Scientist: The target is a nucleotidyltransferase family protein from Propionibacteriaceae: MDATLLADIDRRAAIEATSRSSVIRAALQAYLAGAPRGVLKISADSLRRIAEIGDRYGLASLEVFGSVAAGTATPASDVDLLYELRPGRRLGWEIEDLTAELAEVFGRPVDLVARTALHPRLKDAVLNQAQAIYAT

The starting design is a 65-residue minibinder: SLLKRFFSPREAGRFLIRTWIRGNRFYERLRASGLYSEEELREIWRIIDNGFTALLDFIEEAMSQ

How does it sit?

Colleague: Every structure and binding outcome here comes from computation, with nothing measured in a lab. On the binder's second helix, L16, I17, W20 and I21 cover a nonpolar target surface that includes I24, L28, Y31, F65 and L122. Binder R18, R22 and R25 face the acidic patch formed by target D78, D80 and D111. The third helix lies against target I24, H119 and R121. Each candidate carries substitutions in the binder and is compared with the reference, the best design so far.

Scientist: Does R10→K leave binding better or worse than the starting design?

Colleague: Neither; predicted binding is about equal, so the reference stays. Lysine rests against target A30 and Y31 as arginine does, suggesting that either long, basic side chain serves.

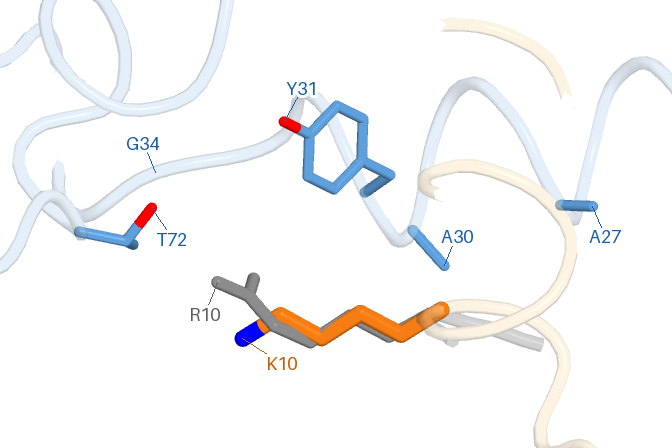
R10→K near target A30 and Y31, with the old side chain gray, the new one orange and target residues blue. In every panel, a dashed line is a polar contact in that particular model; the text counts only contacts that most of the models share.

Scientist: How would you classify L16→E, R29→N and E60→Q together?

Colleague: Strongly detrimental to predicted affinity, and the binder cannot be placed reliably. In the reference, L16 packs against target I24 and L28, while R29 and E60 form salt bridges with target E96 and R121. Burying a charge and removing those pairings could each cost something, but their shares can't be separated.

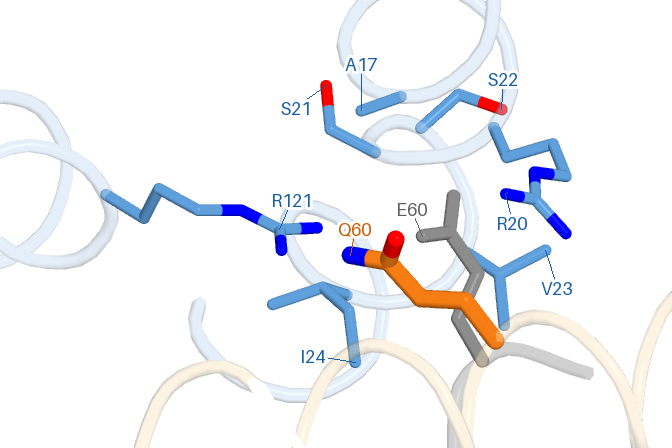
E60→Q near target R20, I24 and R121, with the candidate laid onto the reference pose.

Scientist: Is P9→G with L16→K and R25→E an upgrade?

Colleague: No, it's a large predicted downgrade, with no dependable pose. P9 only grazes target A27 and A30. Lysine puts a charge into L16's nonpolar site, and glutamate would repel target D111, which R25 pairs with. Both are plausible causes, though neither is isolated.

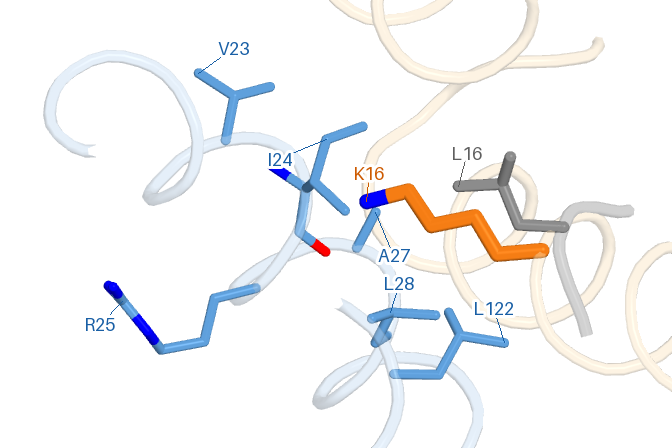
L16→K near target I24 and L28, with the candidate laid onto the reference pose.

Scientist: Would R18→M help or hurt the interaction?

Colleague: It's predicted to hurt badly, leaving the binder's position uncertain. R18 forms salt bridges with target D78, D80 and D111. Methionine is long but neutral, so it presumably leaves those clustered carboxylates short of a partner.

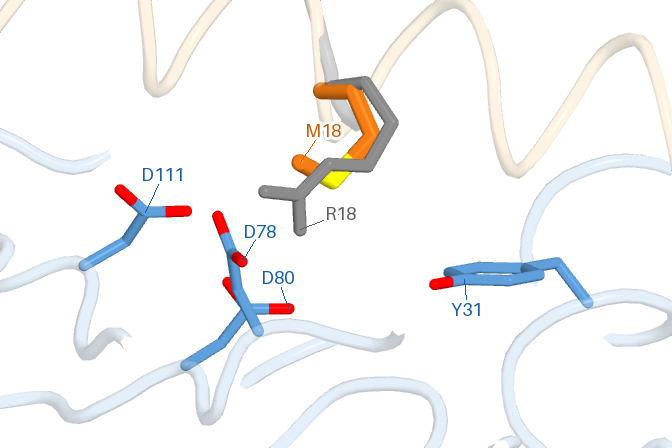
R18→M beside target D78, D80 and D111.

Scientist: Is the T53→D candidate a stronger binder?

Colleague: Yes, it's predicted to be stronger, and it becomes the reference. Both residues hydrogen-bond to target H119. A carboxylate may be a better acceptor, and may suit the nearby positive charge of target R121, but no new contact confirms that.

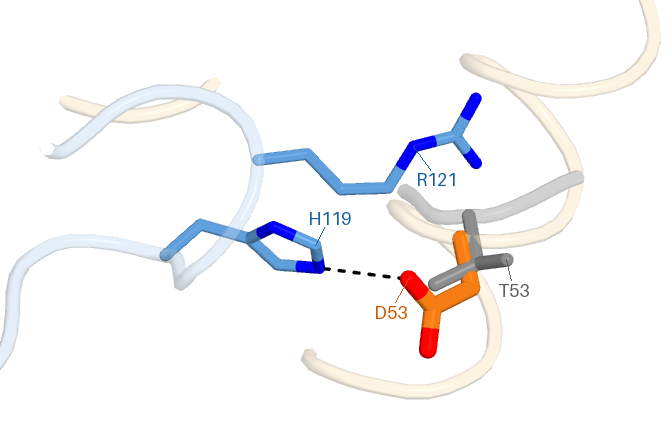
T53→D beside target H119 and R121.

Scientist: Tell me whether R18→Y leaves binding better or worse.

Colleague: Far worse, by prediction. Tyrosine makes no lasting contact where arginine bridges target D78, D80 and D111. Binder R22 picks up salt bridges with D78 and D111, but that apparently can't make up for the missing charge at 18.

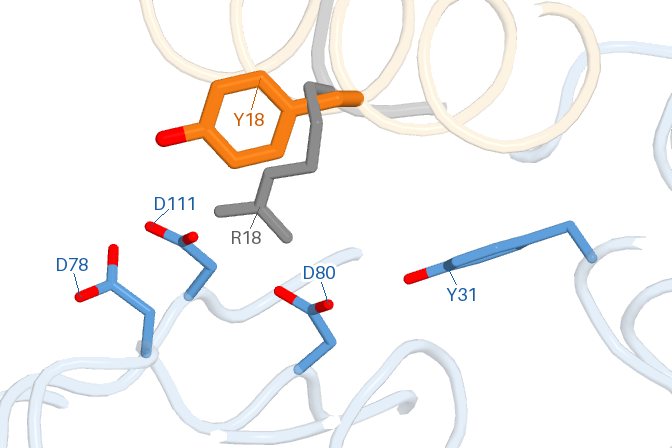
R18→Y near target D78, D80 and D111.

Scientist: Is R18→I enhancing, neutral or detrimental?

Colleague: Severely detrimental to modelled binding, with no trustworthy pose. Short, branched isoleucine cannot replace the salt bridges to the target's aspartates. Flexible, aromatic and branched neutral residues all fare badly here, which points to charge as the need.

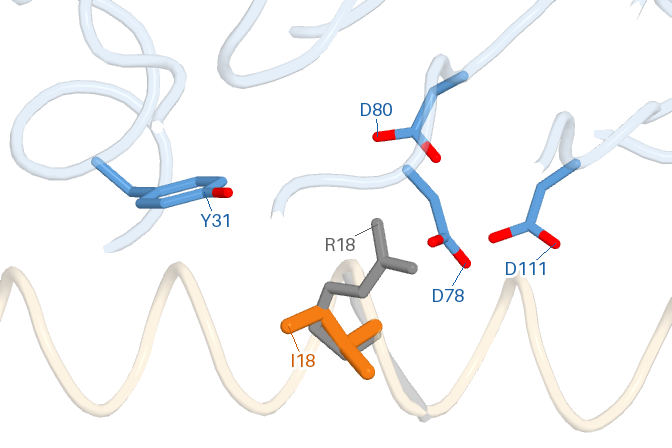
R18→I near target D78, D80 and D111.

Scientist: Is W45→R an upgrade over the reference?

Colleague: Yes, it's a predicted upgrade and is carried forward. Either residue only brushes target A117. Meanwhile, binder W20 gains packing against target V113 and loses a hydrogen bond to the A117 backbone. Arginine may suit this rim position better than a bulky ring, but the contacts don't clearly explain the gain.

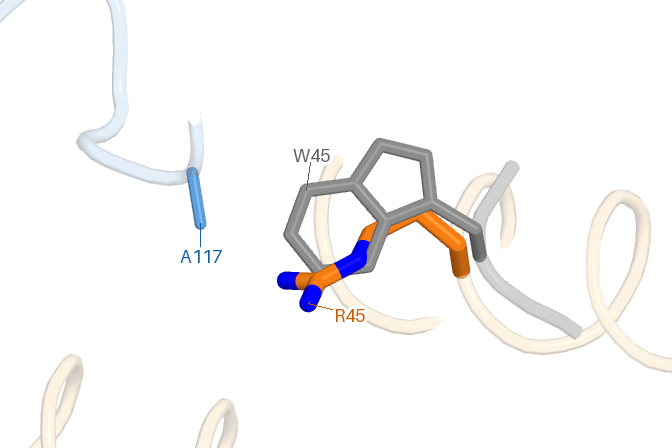
W45→R beside target A117.

Scientist: Would R31→E help or hurt?

Colleague: It's expected to hurt. R31 lightly touches target L91, G92 and I95; glutamate loses that touch, and binder M63 stops packing against target V23. In the starting design R31 lies near target R90, a like charge, so reversal looks attractive, yet no salt bridge forms. The arginine's reach may matter more.

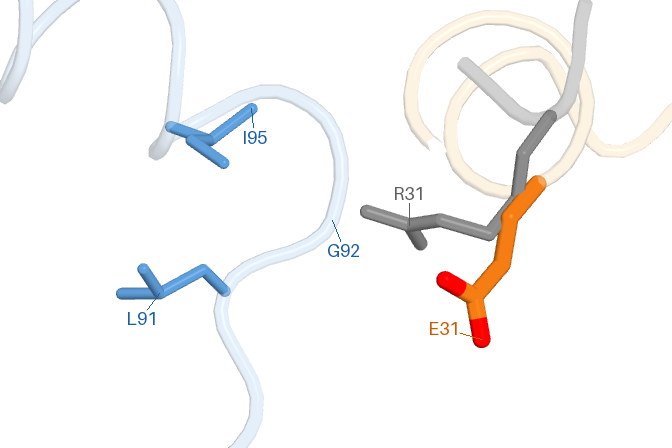
R31→E near target L91, G92 and I95.

Scientist: Does the candidate with R10→K, R18→K and D49→E bind more strongly?

Colleague: Yes, modelled binding is stronger, and all three enter the reference. K10 still packs against target A30 and Y31, and K18 keeps the salt bridges to target D80 and D111, consistent with a need for positive charge. Position 49 loses its faint contact with target H119.

The nonpolar contacts also shift. Binder I17 trades target L122 for L32, and binder I21 gains target V113. Binder W20 gives up packing on target V113 and A117 but recovers the backbone hydrogen bond. R10→K alone is about neutral, and no single substitution can be credited.

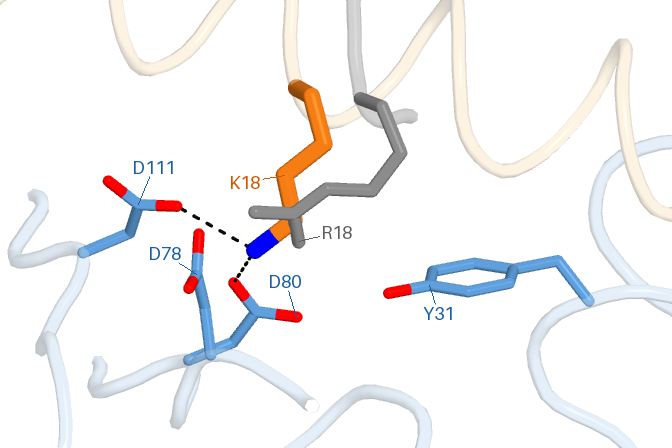
R18→K beside target D78, D80 and D111.

Scientist: Does I47→D leave binding better or worse?

Colleague: Neither; computed binding is about the same, and the reference stands. Neither side chain engages the target, which probably explains why such a different residue is tolerated.

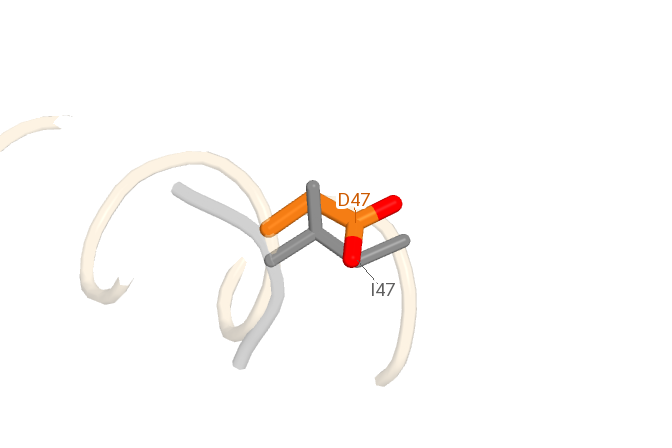
I47→D, with no target residue close enough to draw.

Scientist: Classify the combined effect of R45→E, F52→Y and L56→G.

Colleague: Heavily detrimental in the prediction, and no convincing pose emerges. In the reference, F52 packs against target H119 and L122, L56 against target I24 and R121, and R45 skims target A117. Glycine removes a packing side chain and tends to loosen helices, tyrosine adds a hydroxyl to accommodate, and glutamate reverses a charge. Any of these could contribute.

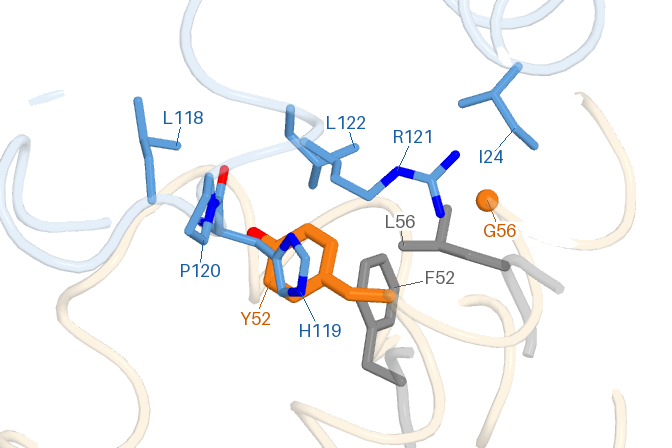
F52→Y and L56→G near target I24, H119, R121 and L122, with the candidate laid onto the reference pose.

Scientist: Is P9→D with L30→A and S64→R an upgrade?

Colleague: No, it's a predicted downgrade. Position 9 stays marginal, adding target A26 to its light contacts with A27 and A30. Binder position 30 has no stable target contact either way. S64 grazes target V23, whereas R64 sits near target R20. That repulsion is a reasonable suspect, though the other substitutions may share the cost.

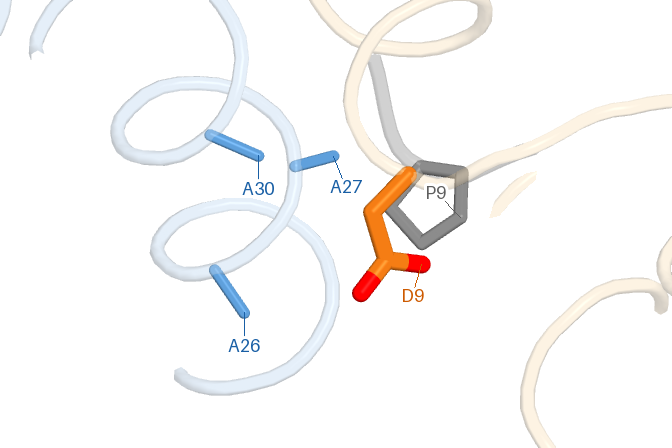
P9→D beside target A26, A27 and A30.

Scientist: Would R14→W help or hurt the interaction?

Colleague: The prediction is that it hurts a great deal. Tryptophan packs against target Y31 just as arginine does, and binder P9 and D53 even gain contacts with target A27 and R121, respectively. So the contacts don't explain the drop. Perhaps arginine's charge or flexibility matters beside that tyrosine.

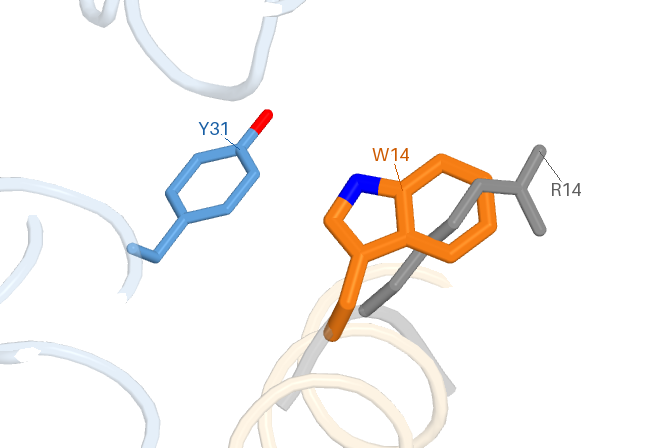
R14→W beside target Y31.

Scientist: Is the L35→F candidate a stronger binder?

Colleague: No, it's expected to bind about as well, and isn't kept. This loop position stays clear of the target with either residue. Binder D57 loses its salt bridge to target R121 without an evident penalty.

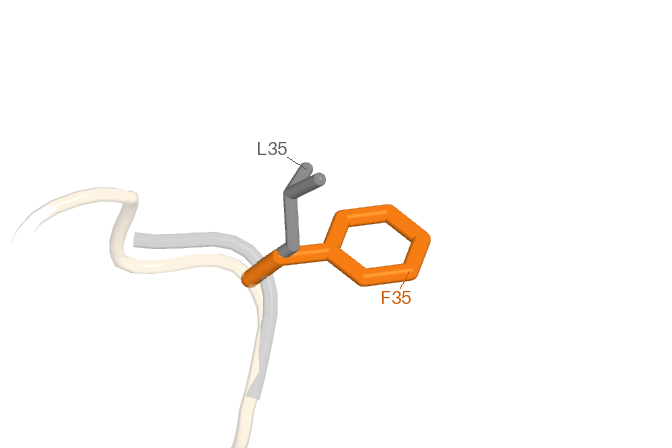
L35→F, with no target residue near enough to show.

Scientist: Tell me whether A12→Q, A32→G and R45→F together leave binding better or worse.

Colleague: Predicted binding is worse. Q12 brushes target A27 as alanine does. A32 packs against target G92 and W93, but glycine hardly reaches W93, and F45 loses arginine's slight contact with target A117. Losing the methyl at 32 or restoring an aromatic ring at 45 could matter, but neither is isolated.

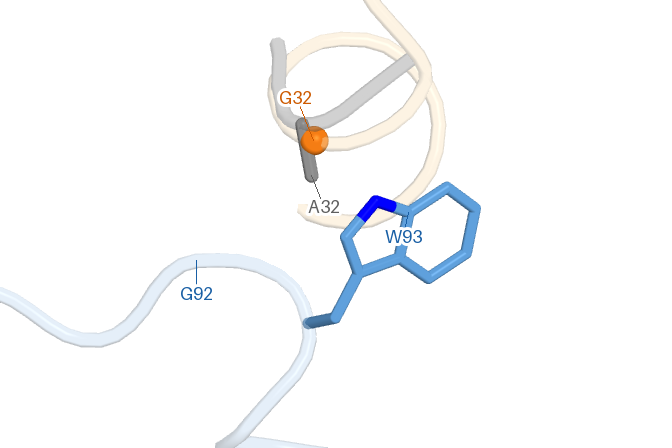
A32→G beside target G92 and W93.

Scientist: Which design is best overall?

Colleague: The one carrying R10→K, R18→K, W45→R, D49→E and T53→D. It has a confidently modelled interface and is predicted to bind far better than the start. Its sequence is: SLLKRFFSPKEAGRFLIKTWIRGNRFYERLRASGLYSEEELREIRRIIENGFDALLDFIEEAMSQ

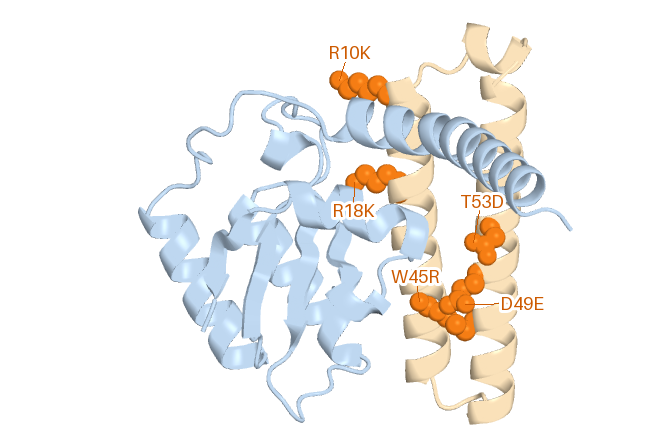
The final complex, with the target pale blue, the binder pale orange and side chains that differ from the start as orange spheres.

Scientist: What does this target want from a binder?

Colleague: The predictions most clearly favor a positive side chain at binder position 18, facing target D80 and D111. Binder R22 joins it at that acidic patch, and R25 and R29 pair with target E96. On the third helix, they favor aspartate at 53 beside target H119, with binder D57 and E60 facing target R121. They also prefer arginine to tryptophan at 14 and 45.

The modelled packing rests on binder L16, I17, W20, I21, A32, F52, L56 and I59, which supply nonpolar surface, though none is varied alone. Positions 10, 35 and 47 tolerate the substitutions tried.

The predictions argue against neutral residues at 18 and glutamate at 31. More tentatively, since the evidence comes from combined substitutions, they disfavor a charge at 16, glycine at 32 or 56, and like charges facing each other across the interface.